Scientist: The target is a flavodoxin domain-containing protein from Lacticaseibacillus.

Target sequence: MGQTVIVYSSQTGFTQGYALWIARVLHCEVLDVAFVTPDDLIHTRLVIYGAHATKRGGVAGFRPFYQQYQLALPHQLIVFGTGLLPPTQIDLQQLRQHTFRSCHTQPQLFYFDGEMNPDTMPLRIKLPYYSQKRKLKEKPPAGGVGAVRPLLDEVARLEASGAI

Starting minibinder: MDMVDLSPKELTELINKRLREELKKHGVDVEFPLSLGINKSGDYVFRVKLIGKPEDSEAYKIANEWVDRQNEKLLKEEEEA

Folding the sequences together gives this model.
């Protein structure tokens, strides 16, 4: 797989949790959007952007992120939104329209339920040394693993086609 | 051995609390955003972001060096396990 980076934007644990979980499966880098630089992006083949889905703005912050970094971003983008509504109550086409308004590209878009417990992906550490004896895989999120499958399948499709 | 399972959020809050305590020892009353990510090797890494005015750059250096030491401690503990 070409170099992939996951960028997330969220003050909540839901988006961060999904980003970390996807990154562990894909074996790729994760960055908070507030800490991204063009150097983090310029050699990537795929960027996955995740944030809270909003009623009026789509996936939060995607448009300014794209505008700010479009010269460094790869051709292939994937976007995911998180929210409290079940996926069956999300108008995905409307979410796409709000998220990609004024964008030259139309990335694949996914939505994940925000009811995923932030504590389902623990880091095991040893007090007082912050030791990590085991990986997040030890306590996978209940029900949440299936939610990211469609995104993982799209990455696999892109790999198989040579696009990434 | 005392092992504690922390969520990424709980670990971030703990590191943030300890960073504020460390900065207070240096007379720094500026808060820096802290993030948790994964580097290319698959290791968890904390980063601090410079915010505010240029006069805060020395405080940022103190915070950044402290966080780098925490990241190194995490790596050493993993290797020993």
């Amino acid at each position: 797989m070409g170099q992939t980076v996951i960028v997330y934007s969220s003050q909540t644990g839901f988006t961060q949790g999904y980003a970390l979980w996807i990154a562990r499966v894909l074996h790729c880098e994760v960055l908070d959007v507030a800490f991204v630089t063009p150097d983090d992006l310029i050699h990537t083949r795929l960027v996955i952007y995740g944030a809270h889905a909003t009623k009026r703005g789509g996936v939060a912050g995607f448009r300014p992120f794209y505008q700010q970094y479009q010269l460094a971003l790869p051709h292939q983008l994937i976007v995911f939104g998180t929210g409290l509504l079940p996926p069956t109550q999300i108008d995905l086409q409307q979410l796409r329209q709000h998220t990609f308004r004024s964008c030259h590209t139309q990335p694949q878009l996914f939505y994940f339920d925000g009811e995923m417990n932030p504590d389902t992906m623990p880091l095991r550490i040893k007090l007082p040394y912050y030791s990590q004896k085991r990986k997040l895989k030890e306590k996978p999120p209940a029900g949440g693993v299936g939610a990211v499958r469609p995104l993982l399948d799209e990455v696999a499709r892109l790999e198989a086609s040579g696009a990434i | 051995m005392d092992m504690v399972d922390l969520s990424p959020k709980e670990l971030t809050e703990l590191i943030n609390k300890r960073l504020r305590e460390e900065l207070k020892k240096h007379g720094v009353d500026v808060e820096f955003p802290l993030s948790l990510g994964i580097n290319k090797s698959g290791d968890y890494v904390f980063r601090v972001k410079l915010i505010g005015k240029p006069e805060d750059s020395e405080a940022y250096k103190i915070a950044n060096e402290w966080v780098d030491r925490q990241n190194e401690k995490l790596l050493k503990e993993e290797e020993e396990a």

All structures and binding changes here are computational predictions, not measurements.

What happens with the binder edits Asp2Ser, Ile15Met, Ser35Ala and Tyr44Pro?

Colleague: The modelled interface deteriorates, so the starting design stays. Originally, binder Tyr44 rests against target Leu20, Leu123 and Leu136, while the other three positions meet target Leu127, Tyr130, Asp32 and Phe35. The variant has no reliable placement. Proline may disrupt the strand as well as remove an aromatic ring, but no single edit can be blamed.

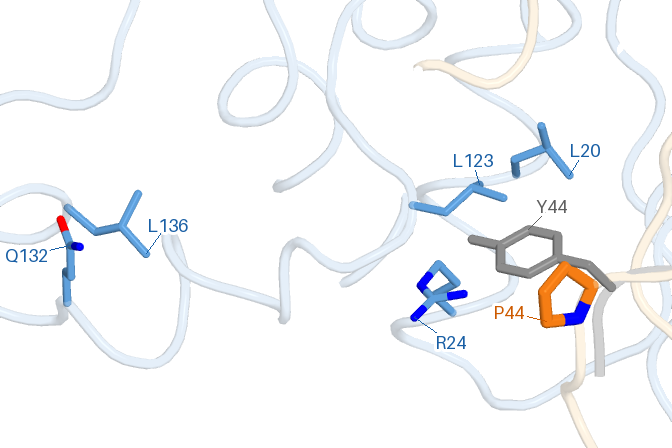
Tyr44Pro near target Leu20, Leu123 and Leu136, with the old side chain gray, the new one orange and target residues blue. Only one of the repeated predictions is pictured each time, with dashes for its possible hydrogen bonds; the text counts only contacts that most of the models share.

Scientist: What about Ser35Asp with Arg47His?

Colleague: The pair is predicted to diminish binding and is dropped. Binder Ser35 lies against target Asp32 and Phe35, and binder Arg47 forms a salt bridge with target Glu29. The new pose is uncertain, but adding negative charge and removing positive charge plausibly suits this acidic strand poorly.

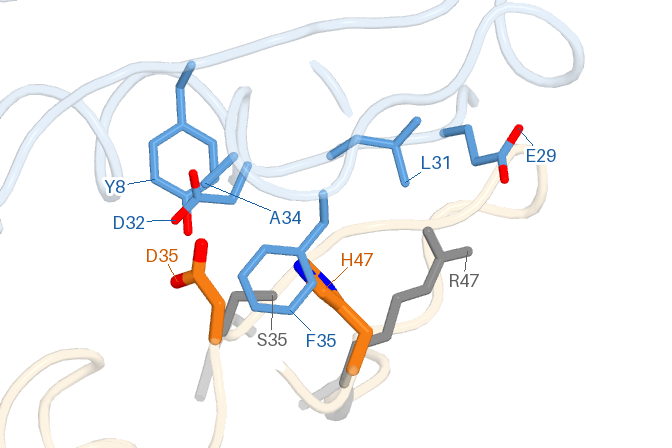
Ser35Asp and Arg47His laid onto the earlier pose, near target Glu29, Asp32 and Phe35.

Scientist: And Val4Lys, Ile38Phe and Lys40Pro?

Colleague: They are expected to hurt, and none is kept. Binder Val4 and Ile38 make backbone hydrogen bonds with target Ile125 and Val30, respectively, and binder Lys40 meets target Glu29. With no dependable pose, I can only infer that a bulky ring or a nearby proline might disturb the strand pairing.

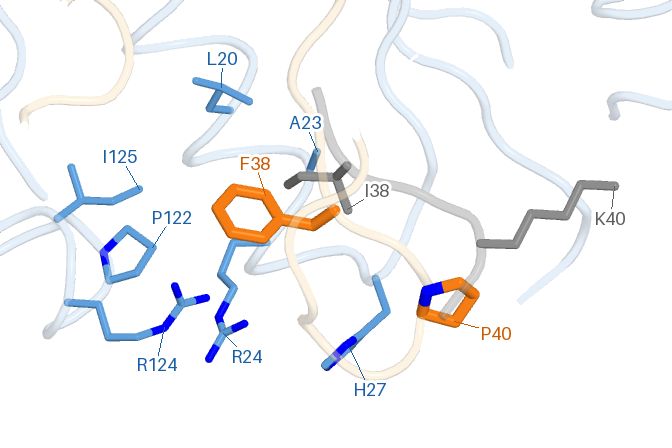
Ile38Phe and Lys40Pro, shown with target Leu20, Ala23 and Arg24.

Scientist: How does Val4Thr fare alone?

Colleague: It is computed to be favorable, giving the best design so far. The binder shifts, and this loop residue trades its backbone bond with target Ile125 for bonds with Leu123 and Arg124. Binder Ser7 gains contacts with target Asp119 and Thr120, while binder Met1 and Met3 lose some of theirs. The benefit may come from this rearrangement more than from the hydroxyl itself.

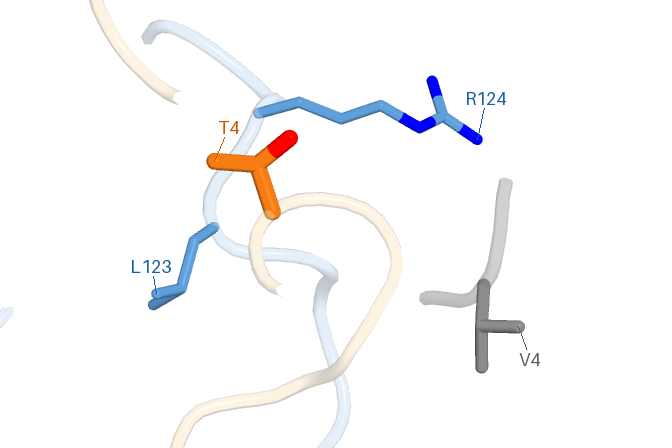
Val4Thr beside target Leu123 and Arg124, with the old binder laid onto the new pose.

Scientist: Suppose we add Pro8His, Asn39Tyr, Val48Tyr and Lys49Leu.

Colleague: That is expected to reduce affinity sharply, so all are discarded. Beforehand, binder Pro8 nestles against target Leu20, Asp119 and Leu123, and binder Lys49 hydrogen-bonds to the backbone of target Ala34. The other two only graze the target. Histidine might crowd its site, and leucine's side chain cannot make that bond, but the variant cannot be placed well enough to tell.

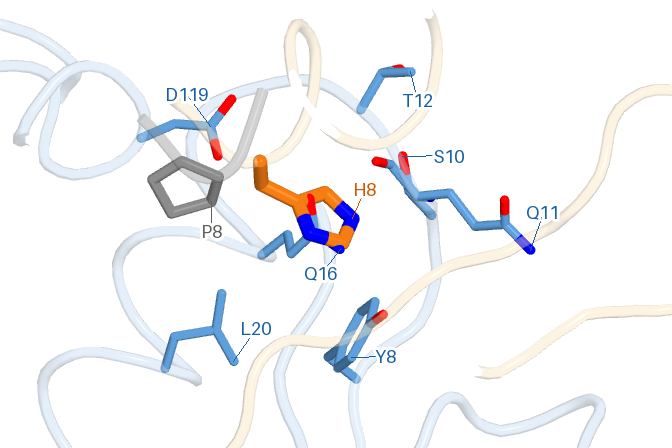
Pro8His laid onto the earlier pose, near target Gln16, Leu20 and Asp119.

Scientist: What do Thr4Ile and Asn16Lys do?

Colleague: The modelled interface improves, and both carry forward. In a shifted pose, binder Ile4 bonds to the backbone of target Ile125 and lies against Ile125 and Leu127, a reasonable hydrophobic match. Binder Met3 regains contacts too. Binder position 16 has no consistent contact before or after, though its contribution isn't separated out.

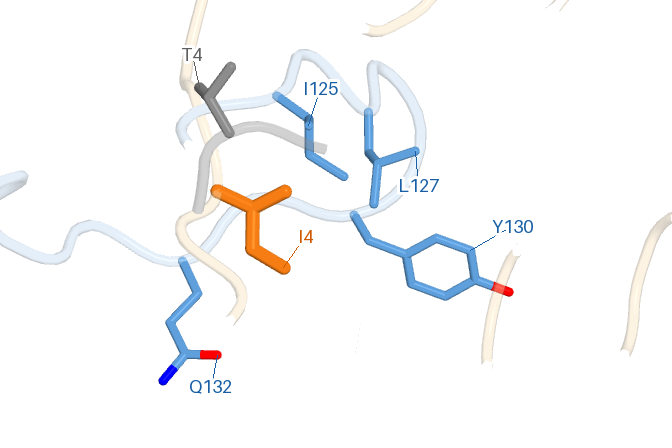
Thr4Ile near target Ile125 and Leu127, with the old binder laid onto the new pose.

Scientist: What about Glu77Asp, in the binder's second helix?

Colleague: Predicted binding is about the same, so Glu77 stays. The pose shifts, and the shorter side chain gives up a salt bridge with target Lys126 and just brushes Arg134. That suggests the bridge is dispensable.

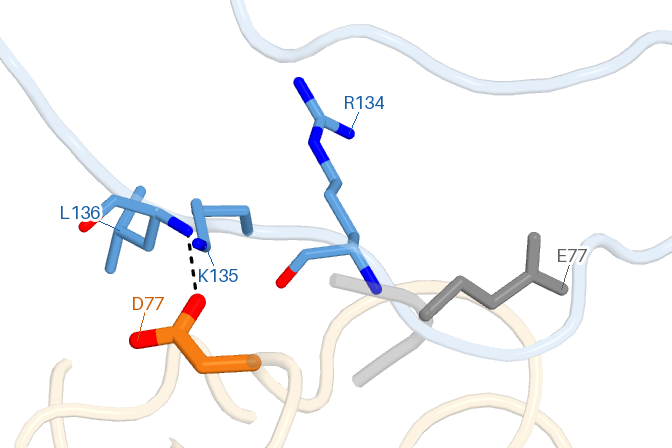
Glu77Asp near target Arg134, Lys135 and Leu136, with the old binder laid onto the new pose.

Scientist: And Glu80Trp, further along that helix?

Colleague: It is computed to be roughly neutral and is left out. A salt bridge with target Lys126 gives way to a backbone bond with that residue and contact with target Ile125. The gains and loss may cancel.

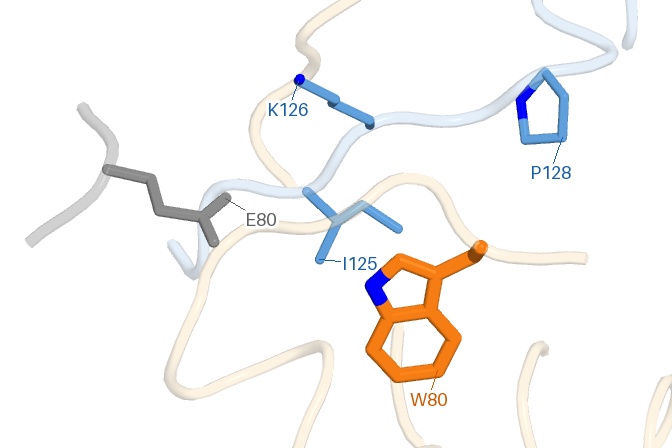
Glu80Trp near target Ile125 and Lys126, with the old binder laid onto the new pose.

Scientist: How about Asp2Ala, Leu6Val and Pro8Gly?

Colleague: This variant is predicted to boost binding and becomes the best design so far. Binder Ala2 gains a backbone bond with target Leu127. Binder Val6 keeps the bond to target Leu123 and adds contact with Ile125 and Tyr130, while binder Gly8 gives up proline's close fit against target Leu20 and Leu123. Better seating of the binder's opening loop may explain it, but the credit belongs to the set.

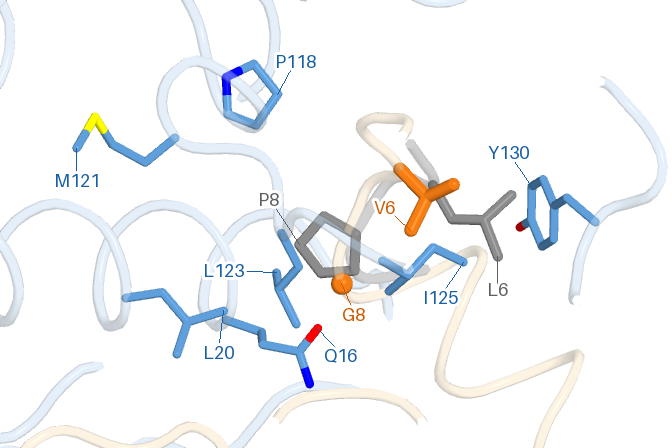
Leu6Val and Pro8Gly, shown with target Leu20, Leu123, Ile125 and Tyr130.

Scientist: What does Leu75Arg change?

Colleague: Expected affinity hardly moves, and Leu75 remains. This helix residue only skims target Ile125, and arginine finds no lasting partner. Binder Glu77 and Glu80 pick up contacts with target Lys126, without evident benefit.

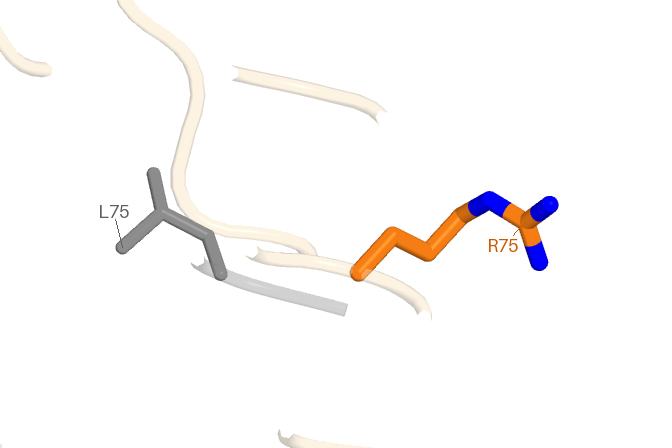
Leu75Arg with the old binder laid onto the new pose and no target residue close enough to draw.

Scientist: And Glu10Trp with Leu36Thr?

Colleague: The modelled interface deteriorates greatly, so neither is kept. On the binder's first strand, Thr36 retains the backbone bond to target Tyr8 but loses leucine's contacts with target Gln16 and Leu123. Binder Trp10 reaches target Pro122, the pose shifts, and binder Ala2 and Met3 lose contacts. Threonine may be too short to fill the site, though tryptophan could also displace the loop.

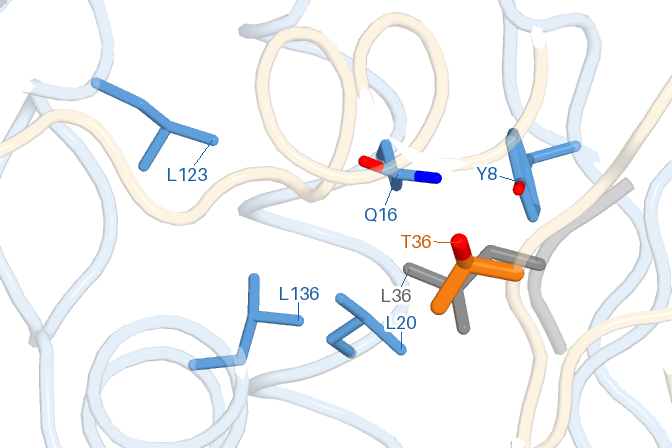
Leu36Thr, shown with target Tyr8, Gln16 and Leu123.

Scientist: What about Pro33Ile, on that same strand?

Colleague: It is expected to enhance affinity and is adopted. Proline scarcely reaches target Phe35, whereas isoleucine settles against both Ala34 and Phe35, probably covering this hydrophobic patch better. Elsewhere, binder Thr12 gains a hydrogen bond to target Gln16, and binder Arg47 meets target Leu31.

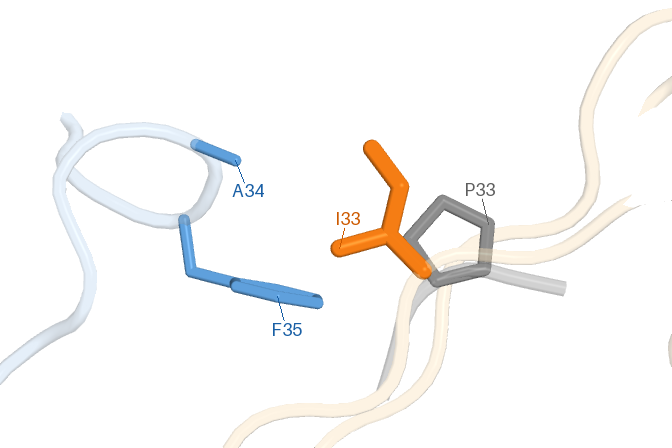
Pro33Ile beside target Ala34 and Phe35.

Scientist: How do Met1Leu and Leu36Val fare?

Colleague: They are computed to be unfavorable and are dropped. Binder residue 1 moves from target Lys126 to Pro128. Binder Val36 keeps the bond to target Tyr8 but contacts Gln16 instead of Leu20, and binder Thr12 loses its hydrogen bond. Both variants with a shorter, beta-branched residue at 36 suffer, suggesting that leucine's reach matters, although neither isolates it.

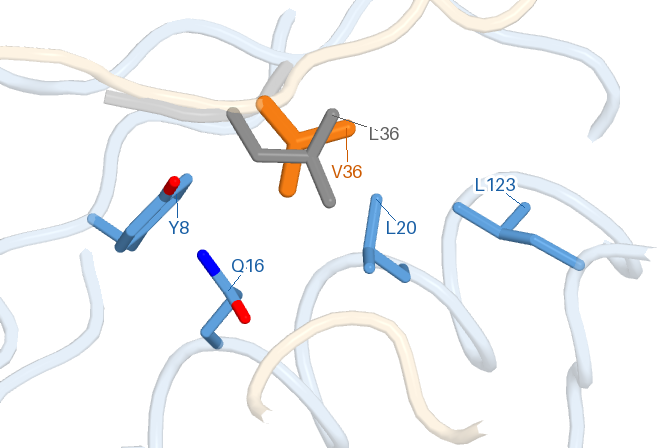
Leu36Val, shown with target Tyr8, Gln16 and Leu20.

Scientist: What happens with Ile38Leu and Glu78Thr?

Colleague: Together they are predicted to diminish binding, so the best design so far stands. Binder Leu38 preserves the contacts with target Leu20 and Val30 and adds Ala23, while binder Thr78 reaches target Ile125. Binder Thr12 again loses its bond to target Gln16, but other contacts appear, so the contacts don't readily explain the result.

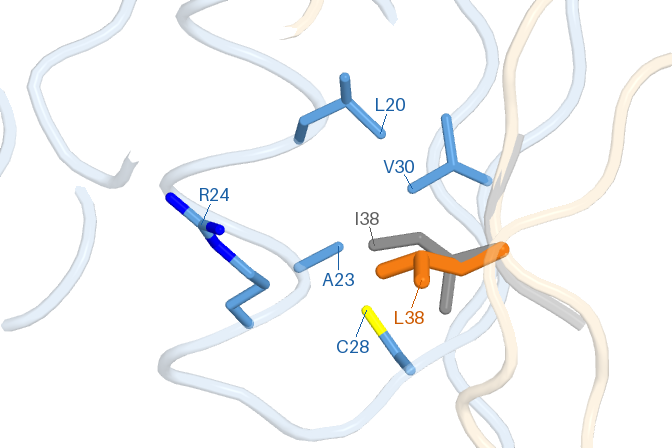
Ile38Leu among target Leu20, Ala23 and Val30.

Scientist: What if threonine returns, with Ile4Thr?

Colleague: Predicted binding is essentially unchanged, and Ile4 stays. The pose shifts, and threonine loses the backbone bond with target Ile125, only grazing Leu127. Binder Met1 and Met3 lose contacts, while binder Val6 gains one with target Leu127. The loop seems to have alternative arrangements, which cautions against crediting isoleucine alone for the earlier gain.

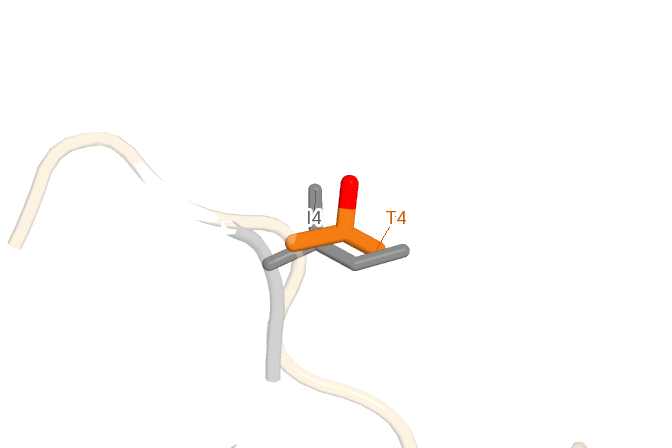
Ile4Thr with the old binder laid onto the new pose and no target residue near enough to show.

Scientist: And Ile4Thr combined with Val6Leu, Ser35Ala and Glu78Met?

Colleague: That combination is expected to help, and all four are kept. The pose shifts, with binder Thr4 bonding to the backbones of target Leu123 and Arg124. Binder Leu6 keeps its bond to target Leu123 but leaves Ile125. Binder Ser7 and Lys9 engage target Asp119 as binder Met1 and Met3 lose contacts.

Binder Ala35 meets target Asp32 and Phe35, as serine does. Binder Met78 reaches target Leu123, a hydrophobic pairing where glutamate has no regular partner. Since Ile4Thr alone is neutral, the gain appears to need at least one companion edit, but which is unresolved.

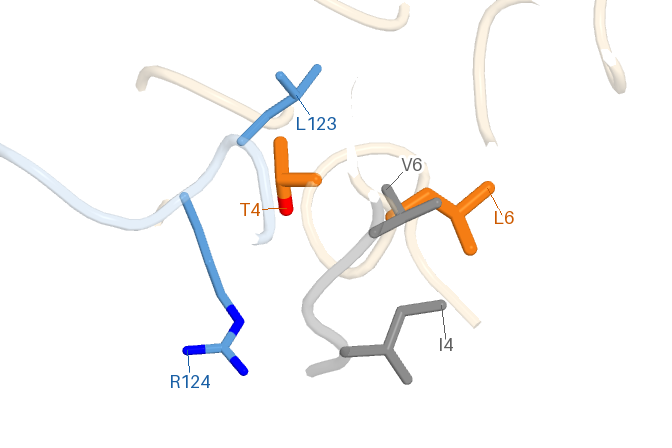
Ile4Thr and Val6Leu near target Leu123 and Arg124, with the old binder laid onto the new pose.

Scientist: Which design comes out best overall?

Colleague: That variant does. Its modelled interface is far better than the starting one and is predicted with confidence. It carries Asp2Ala, Val4Thr, Pro8Gly, Asn16Lys, Pro33Ile, Ser35Ala and Glu78Met, with position 6 back at leucine.

Final sequence: MAMTDLSGKELTELIKKRLREELKKHGVDVEFILALGINKSGDYVFRVKLIGKPEDSEAYKIANEWVDRQNEKLLKEMEEA

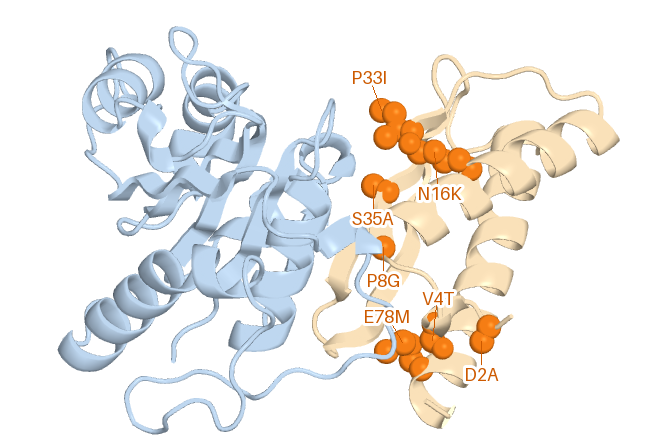
The final complex, with the target pale blue, the binder pale orange and side chains that differ from the start as orange spheres.

Scientist: So what does this target want from a binder?

Colleague: The predictions favor two gripping regions. One is the binder's strands, with Ile38 paired to the backbone of target Val30 and with Leu36, Ile38 and Tyr44 supplying hydrophobic bulk around target Leu20. Around target Phe35, they favor a hydrophobic residue at binder position 33, a small uncharged one at 35, and the long basic side chains of Arg47 and Lys49. Binder Lys40 complements target Glu29.

The other is the binder's opening loop, where positions 4 and 6 make backbone bonds along target residues 123 to 125. Threonine or isoleucine suits binder position 4, and leucine or valine suits 6. Binder Asp5 offers a negative charge to target Arg124, and binder Met78 offers a nonpolar surface to target Leu123.

The predictions disfavor variants with proline at binder position 40 or 44, shorter residues at 36, replacements for Ile38 or Lys49, or a more negative face toward the target's acidic strand, though each warning comes from combined edits. The single edits at binder positions 75, 77 and 80 make little computed difference.